A binder for this site on the peptidase S24/S26A/S26B/S26C domain-containing protein from a Marinimicrobia bacterium faced a mixed chemical problem. It had to cover hydrophobic side chains presented by β-strands while satisfying the charges and backbone polar groups of the surrounding loops. All structures and binding outcomes described here came from computation, not experiment.

Target sequence: MEQEGVLQRMRGKNGKRALSLLEQHINNRLPLLGLIAAGHPLEVFEDSEYMDVPPQYIKLENYVLKVNGNSMIDDQIRDGDYVIVKRTETANKGDTVVALVNNEATLKRYYLGDKGVELHPQNQDFDIIHVNPADDFQINGIVLAVLREYS

Starting design, a 93-residue minibinder: MSEREREVRRKLKKQVRAIEEALGEEGEVEWRDGFAVLTVRNLQFILFVNKKGEPQLLVQAKDPSIDPPEELLRLFGISVEEARRILREVASQ

Backbone model:
């Protein structure tokens, strides 16, 4: 009788999510989240796809994004690459960050300039994003590695 | 200085004091146009106020070659999320 009550609580919304996260650690996988592109907010879905990654990157705070666009090509991050991201709300200058600026996601290098946050593309065809101090700004993570599939 | 600029500066001053109180340590403040940088040891708290008047916070290391910001925050017993909560509470007063 108590075992059935415990099983019911484990089948709850939060219990199902916690069990799924544990299973990904056992299987050397990280959640694969949506594409990184200007104008697209980052979202975590319960039904998110998963991707195999090297074991050293298997951590609860890590996730994978598929890159959309070439603003970071000089850092060898190309359209269609996957980036392993540590979920964090802090960054150091020069870090490649996943950032939200007014709910628009971007992948850029982070710097603090005299007039505020600067998000630097690594591609001369793209302009530096100067974040207005009155904007909404959030760091969602820092890039740890890039994975590329050749075909 | 415009009325909005004075209001932003007033809010930033309250935010600086709230963070210093939470850390238990005063820091060095750089007042910029529309934002402030509070430095406490190797931590830098970059403080903003958005168009809705809501506090925004970014944390970085002053010298990133020494310690990552997360380790320094743990030494003070505070997370970025806790710092944001403190700032929101001060803003609601």
């Amino acid at each position: 009788m108590e075992q059935e009550g415990v099983l019911q609580r484990m089948r709850g919304k939060n219990g199902k999510r916690a069990l799924s996260l544990l299973e990904q650690h056992i299987n050397n996988r990280l959640p694969l989240l949506g594409l990184i592109a200007a104008g697209h907010p980052l979202e975590v879905f319960e039904d998110s796809e998963y991707m195999d990654v090297p074991p050293q990157y298997i951590k609860l705070e890590n996730y994978v994004l598929k890159v959309n666009g070439n603003s970071m090509i000089d850092d060898q991050i190309r359209d269609g690459d996957y980036v392993i991201v540590k979920r964090t709300e802090t960054a150091n200058k020069g870090d490649t960050v996943v950032a939200l600026v007014n709910n628009e996601a971007t992948l850029k290098r982070y710097y603090l300039g005299d007039k505020g946050v600067e998000l630097h593309p690594q591609n001369q065809d793209f302009d530096i994003i100067h974040v207005n101090p009155a904007d909404d700004f959030q760091i969602n993570g820092i890039v740890l590695a890039v994975l590329r599939e050749y075909s | 200085m415009s009325e909005r600029e004075r209001e932003v500066r007033r809010k930033l001053k309250k935010q600086v004091r709230a963070i210093e109180e939470a850390l238990g340590e005063e820091g060095e403040v750089e007042w910029r146009d529309g934002f402030a940088v509070l430095t406490v040891r190797n931590l830098q708290f970059i403080l903003f106020v958005n168009k809705k008047g809501e506090p925004q916070l970014l944390v970085q290391a002053k010298d990133p070659s020494i310690d990552p910001p997360e380790e320094l925050l743990r030494l003070f017993g505070i997370s970025v999320e806790e710092a944001r909560r403190i700032l929101r509470e001060v803003a609601s007063q």

The starting design served as the first working design, and all edits were made in the binder.

## Candidate 1: F35I and Q60Y

Grafting F35I and Q60Y onto the working design greatly loosened its predicted grip. Binder Phe35, on strand 2, had rested against target Asp114, Lys115, Gly116 and Pro133, while binder Gln60, on strand 4, had hydrogen-bonded to target Tyr110. The candidate could not be placed reliably, so the loss could not be traced to either edit.

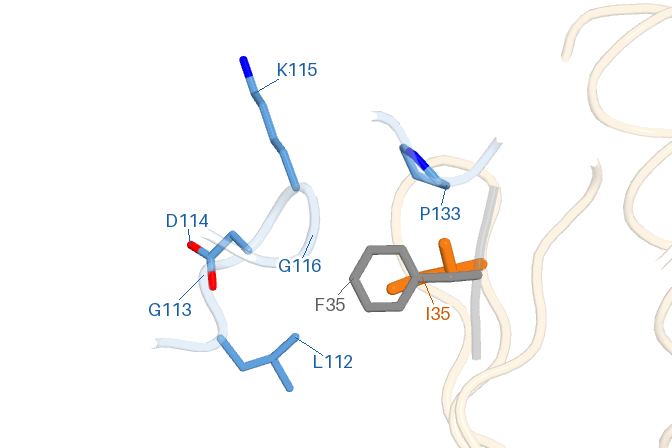
F35I overlaid on the earlier pose near target Leu112 to Gly116 and Pro133, with the old side chain gray, the new one orange and target residues blue. In every panel, a dashed line is a polar contact in that particular model; some don't hold up in repeat predictions, and the text doesn't count them.

## Candidate 2: F48H and V49M

The F48H and V49M edits compromised predicted affinity. On binder strand 3, Phe48 had covered target Val117 and Pro133; histidine hydrogen-bonded to the Pro133 backbone but left Val117. Binder Met49 remained as peripheral as the valine, and binder Phe35 lost Pro133. The new hydrogen bond apparently did not offset the pair's other effects.

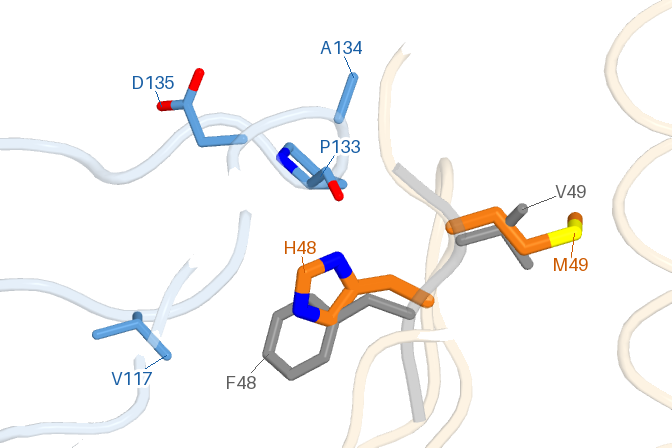
F48H and V49M beside target Val117, Pro133, Ala134 and Asp135.

## Candidate 3: F35M and V49T

F35M with V49T was predicted to render the binder far less potent. No dependable pose emerged. Flexible methionine may have covered the target's Asp114 to Gly116 loop less well than a flat ring, although the polar threonine, replacing a valine that only grazed the target, could also have contributed.

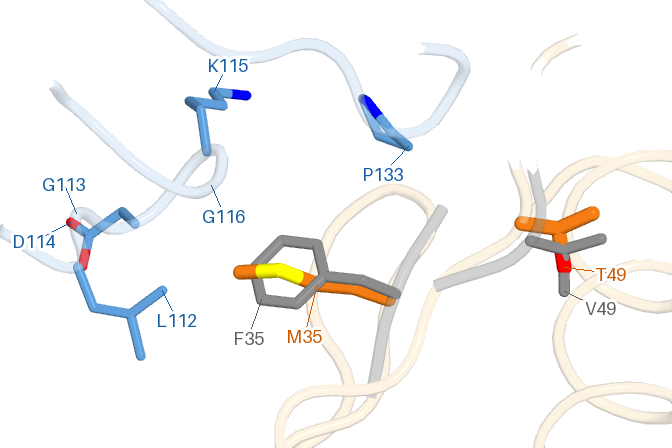
F35M and V49T with target Leu112 to Gly116 and Pro133.

## Candidate 4: D33E and R84Y

Our model suggested that D33E and R84Y hindered recognition of the target. Binder loop position 33 only brushed target Pro133 with either acid. On binder helix 3, Arg84 had formed a salt bridge with target Glu89, whereas tyrosine made no lasting contact. Leaving Glu89 without a cationic partner was a plausible cause, though binder Gln60 also lost its packing against target Tyr110.

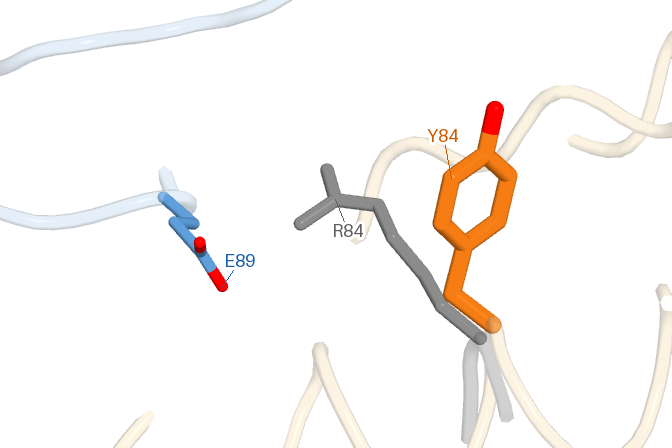
R84Y beside target Glu89.

## Candidate 5: Q60I and E70D

Predicted affinity following Q60I and E70D turned out much lower, and the binding mode was unresolved. Isoleucine could not reproduce the hydrogen bond from binder Gln60 to target Tyr110. Glu70, on binder helix 2, had reached target Lys86, Thr88 and Thr90, and aspartate offered the same charge with less reach. The two effects were not separable.

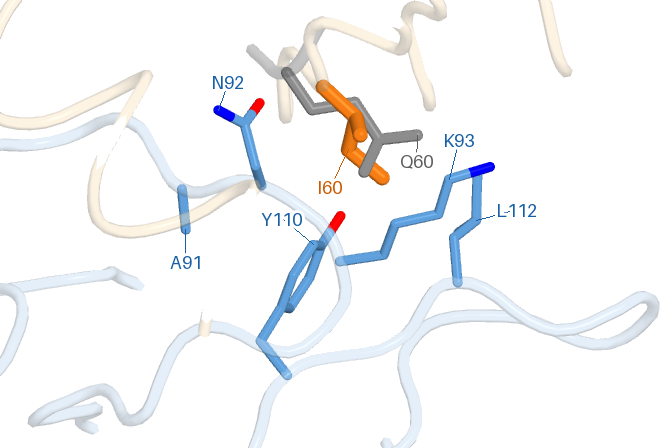
Q60I overlaid on the earlier pose near target Ala91 to Lys93, Tyr110 and Leu112.

## Candidate 6: A61L and V80L

Adding A61L and V80L sharply weakened the modelled grip. The backbone of binder Ala61, on strand 4, had hydrogen-bonded to target Asn92, and binder Val80, on helix 3, had leaned on target Glu89. Larger side chains may have crowded these close approaches, but no trustworthy pose was available to check this.

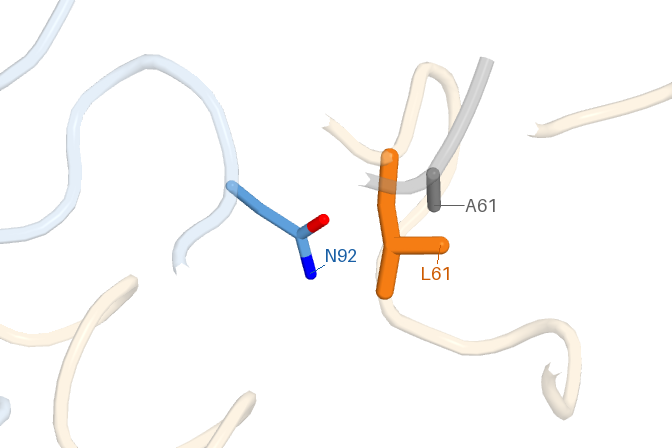
A61L overlaid on the earlier pose beside target Asn92.

## Candidate 7: F35W and E81R

The F35W and E81R edits boosted predicted affinity. Binder Trp35 retained target Lys115, Gly116 and Pro133 and exchanged Asp114 for Leu112, a hydrophobic partner suited to the broader ring. On helix 3, binder Glu81 had barely reached target Glu89, while arginine formed a salt bridge with it. Either edit could have supplied the gain, which came despite binder Arg32 losing its hydrogen bond to the target Gly113 backbone. This candidate became the working design.

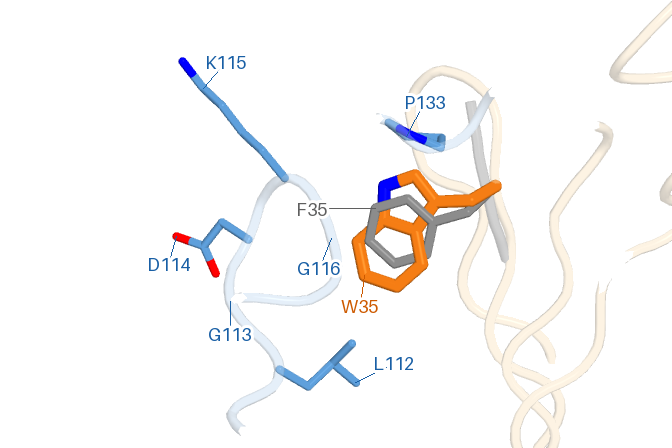
F35W against target Leu112 to Gly116 and Pro133.

## Candidate 8: P69S and V90A

P69S with V90A was predicted to make the binder far more potent. On binder helix 2, Pro69 had lain against target Thr90 and Asn92; serine instead hydrogen-bonded to Thr90. Nearby, the backbones of binder Pro64 and Ile66 gained hydrogen bonds to target Asn92, and binder Asp67 paired with target Lys86, while binder Glu70 released target Thr88. Removing the rigid proline may have let this segment settle onto the target. Binder position 90 made no sustained contact before or after, but an indirect effect remained possible. Both edits were carried forward.

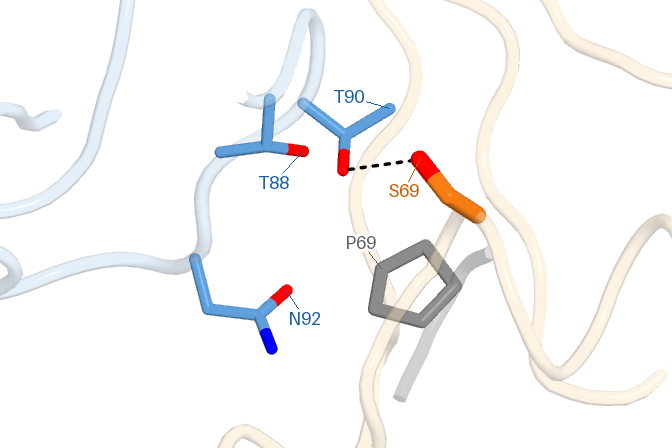
P69S beside target Thr88, Thr90 and Asn92.

## Candidate 9: R32H and Q60I

Our model suggested that R32H and Q60I severely hindered recognition, leaving no credible pose. Arg32, on binder strand 1, by now only skimmed target Asp114, whereas binder Gln60 still hydrogen-bonded to target Tyr110. As in candidates 1 and 5, a large loss accompanied replacement of Gln60, implicating it without isolating it.

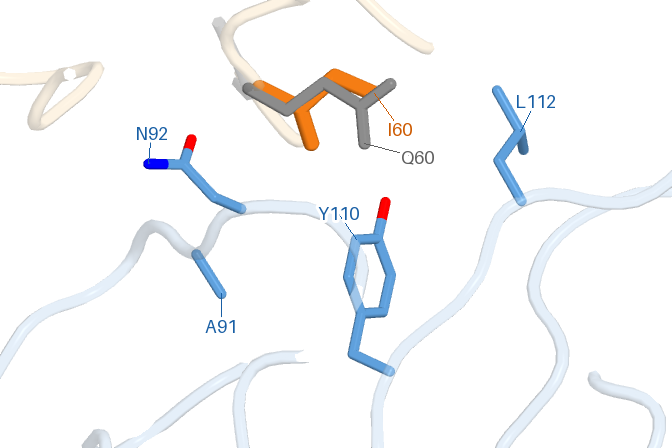
Q60I near target Ala91, Asn92, Tyr110 and Leu112.

## Candidate 10: P64Q and R84K

Computed affinity following P64Q and R84K was essentially unchanged. In the binder loop, Gln64 kept the backbone hydrogen bond to target Asn92 and shifted its packing from Asn92 to Lys93. Binder Lys84 preserved the salt bridge with target Glu89, suggesting that either cation could serve. Neither edit was retained.

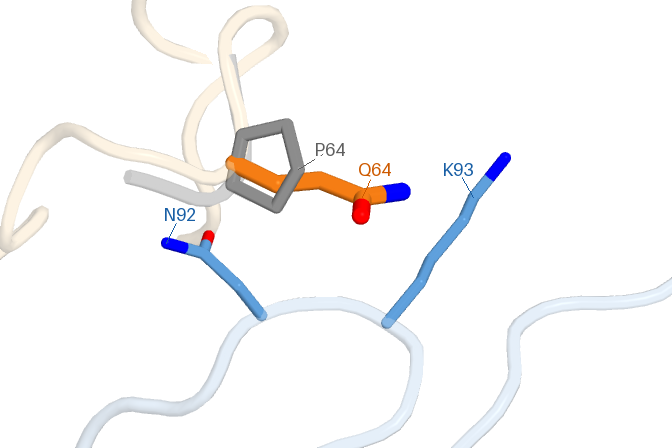
P64Q beside target Asn92 and Lys93.

## Candidate 11: Q56V and R84H

Introducing Q56V and R84H left the predicted grip about the same. Gln56, on binder strand 4, had become marginal; valine reached target Phe137 and binder Phe48 regained target Val117. However, binder Leu58 lost Phe137 and binder Ser69 lost its hydrogen bond to target Thr90. Binder His84 gave up the salt bridge to target Glu89, perhaps tolerably because binder Arg81 was now present. The working design stood.

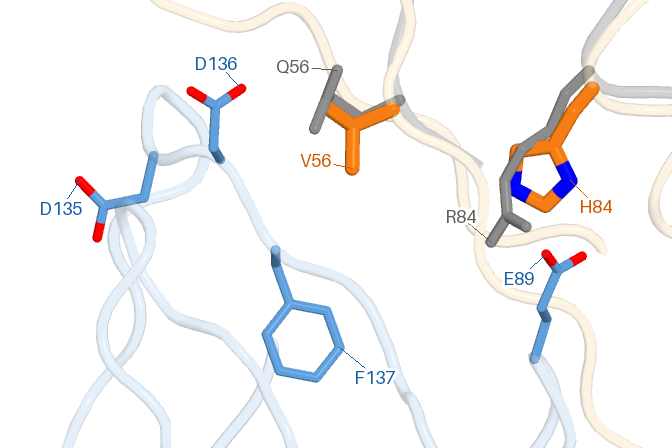
Q56V and R84H with target Glu89, Asp135, Asp136 and Phe137.

## Candidate 12: R4M and Q56E

The R4M and Q56E edits severely compromised predicted affinity. On binder helix 1, position 4 lost only a glancing contact with target Ala134. Binder Glu56, however, placed a negative charge near target Asp136, which already lay close to binder Glu54. Repulsion was the likelier explanation. Binder Leu58 and Pro64 also lost their packing against target Tyr110 and Asn92, respectively.

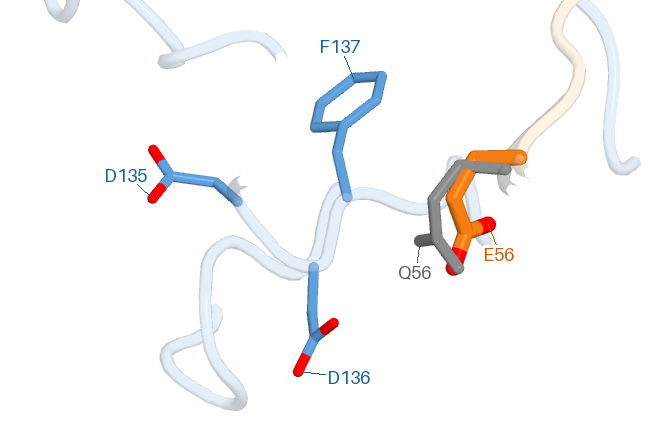
Q56E beside target Asp135, Asp136 and Phe137.

## Candidate 13: N50D and P68V

N50D with P68V was expected to render the binder much less potent, and its placement became uncertain. Asn50, on binder strand 3, had hydrogen-bonded to target Asp136, so aspartate would have replaced a donor with a like charge. Valine also removed the ring of binder Pro68, which had nestled against target Thr90 and Asn92 from helix 2. Either change could have been responsible.

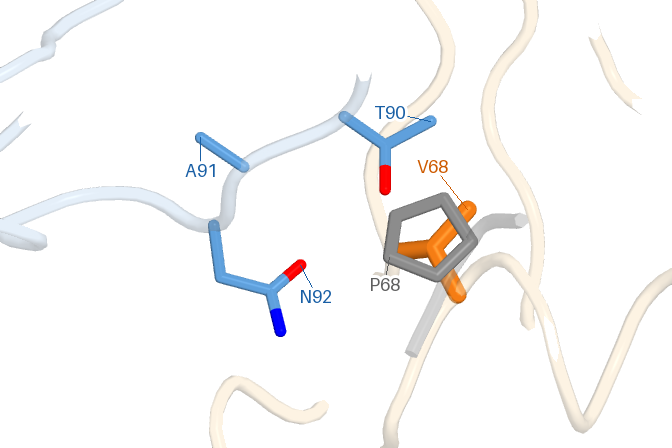
P68V near target Thr90, Ala91 and Asn92.

## Candidate 14: V59T and P64E

Our model suggested that V59T and P64E had little effect on recognition. Position 59, on binder strand 4, stayed in faint contact with target Thr90 and Ala91. Binder Glu64 kept both the packing and the backbone hydrogen bond to target Asn92, consistent with an interaction that did not need proline. The edits were not adopted.

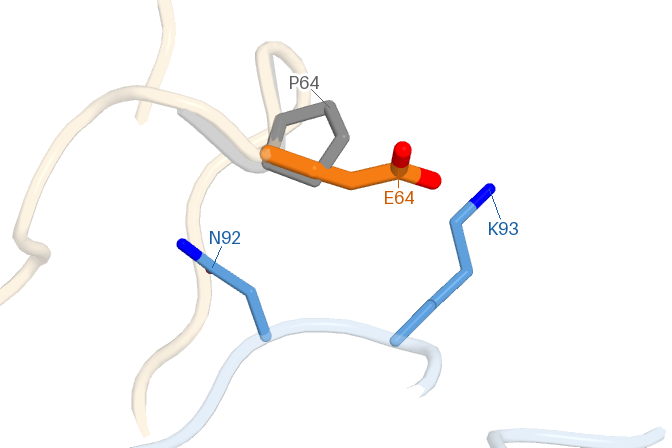
P64E beside target Asn92 and Lys93.

## Candidate 15: F48L and Q56G

Predicted affinity following F48L and Q56G stayed level. Binder Leu48 covered target Pro133 as phenylalanine had, suggesting that aromaticity was dispensable there. Binder Gly56 shed weak contacts with target Asp135 to Phe137, and binder Leu58 slipped off target Tyr110 without an evident net cost. The working design was kept.

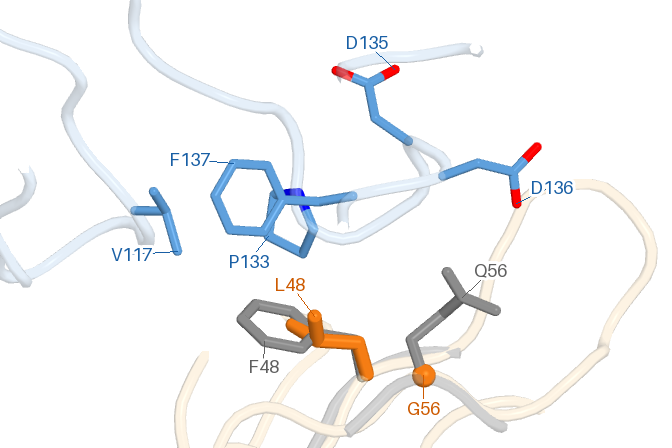
F48L and Q56G with target Val117, Pro133 and Asp135 to Phe137.

## Candidate 16: R32N and E70Q

Grafting on R32N and E70Q scarcely altered the modelled grip, and neither was carried forward. Binder Arg32 and Glu70 had only fleeting contacts with target Asp114 and Lys86, respectively, and the neutral amides made no steady ones. Glu70 had probably become redundant once binder Asp67 engaged Lys86.

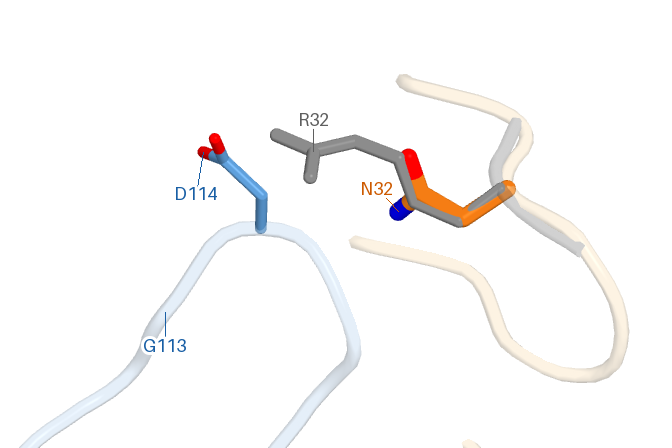
R32N near target Gly113 and Asp114.

## Candidate 17: A61S and E70I

The A61S and E70I edits largely spared predicted affinity. Binder Ser61 kept the backbone hydrogen bond to target Asn92, perhaps because it remained small, and binder Ile70 stayed clear of the target. Binder Pro64 and Val80 lost their packing against target Asn92 and Thr90, respectively, with little apparent consequence. The working design remained in place.

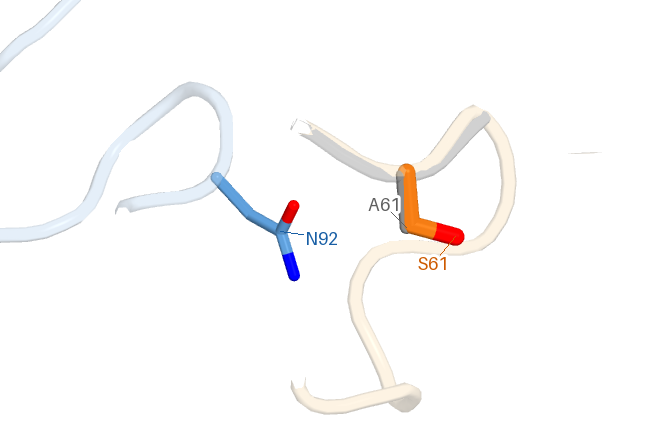
A61S beside target Asn92.

## Candidate 18: F48Q and L58P

F48Q with L58P was predicted to leave the binder about equally potent. Binder Gln48 still lay against target Pro133. On strand 4, binder Pro58 kept target Phe137 but, unlike leucine, missed Tyr110. Proline usually disfavors a strand, yet new contacts may have compensated: binder Val59 hydrogen-bonded backbone to backbone with target Ala91, binder Gln60 reached target Leu112, and binder Ser69 hydrogen-bonded to target Thr88. The edits were not kept.

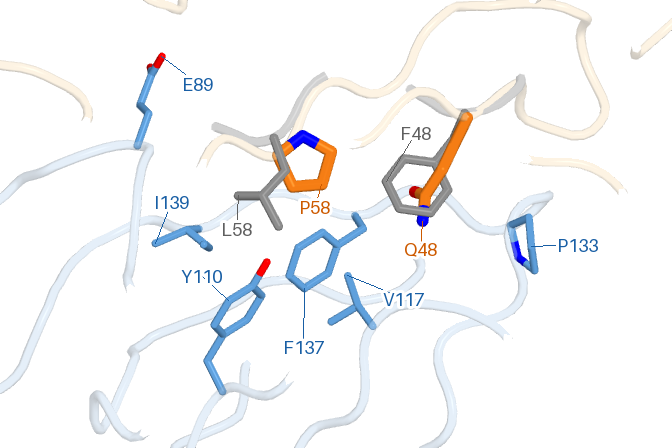
L58P and F48Q with target Glu89, Tyr110, Val117, Pro133, Phe137 and Ile139.

## Final design and interface requirements

Candidate 8 was the best design overall. It carried F35W, P69S, E81R and V90A, had a confidently modelled interface, and was predicted to bind far better than the starting design.

Final sequence: MSEREREVRRKLKKQVRAIEEALGEEGEVEWRDGWAVLTVRNLQFILFVNKKGEPQLLVQAKDPSIDPSEELLRLFGISVREARRILREAASQ

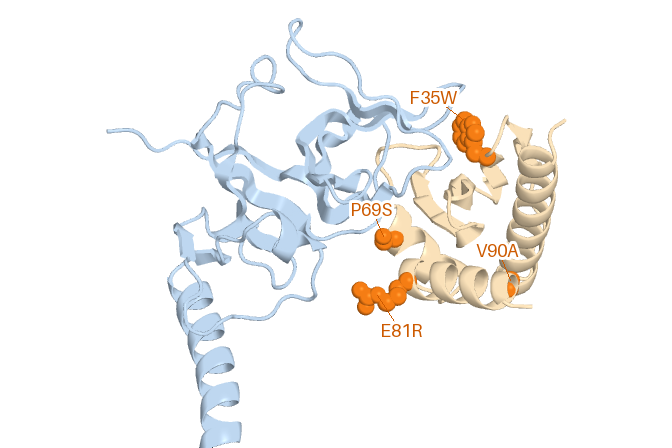
The final complex, with the target pale blue, the binder pale orange and side chains that differ from the start shown as orange spheres.

Because edits came in pairs, individual preferences remained inferences. The predictions favored a broad aromatic ring at binder position 35, against target Leu112, Lys115, Gly116 and Pro133, with binder Ile46 and Leu58 covering target Leu112, Tyr110 and Phe137. Around that patch they favored polar partners from the binder: Gln60 for target Tyr110, Asn50 for target Asp136, Asp67 for target Lys86, and positive charge at 81 and 84 for target Glu89. At target Thr90 and Asn92, they favored binder Ser69 beside Pro68, a small residue at 61, and backbone hydrogen bonds from 61, 64 and 66.

In the final background, binder positions 48, 59, 64 and 70 accepted different side chains, as did 32 with asparagine and 56 with valine or glycine. The predictions argued against adding acids near target Asp136, replacing binder Gln60, removing the ring at binder position 35, enlarging binder positions 61 and 80 together, or leaving target Glu89 without a positive partner.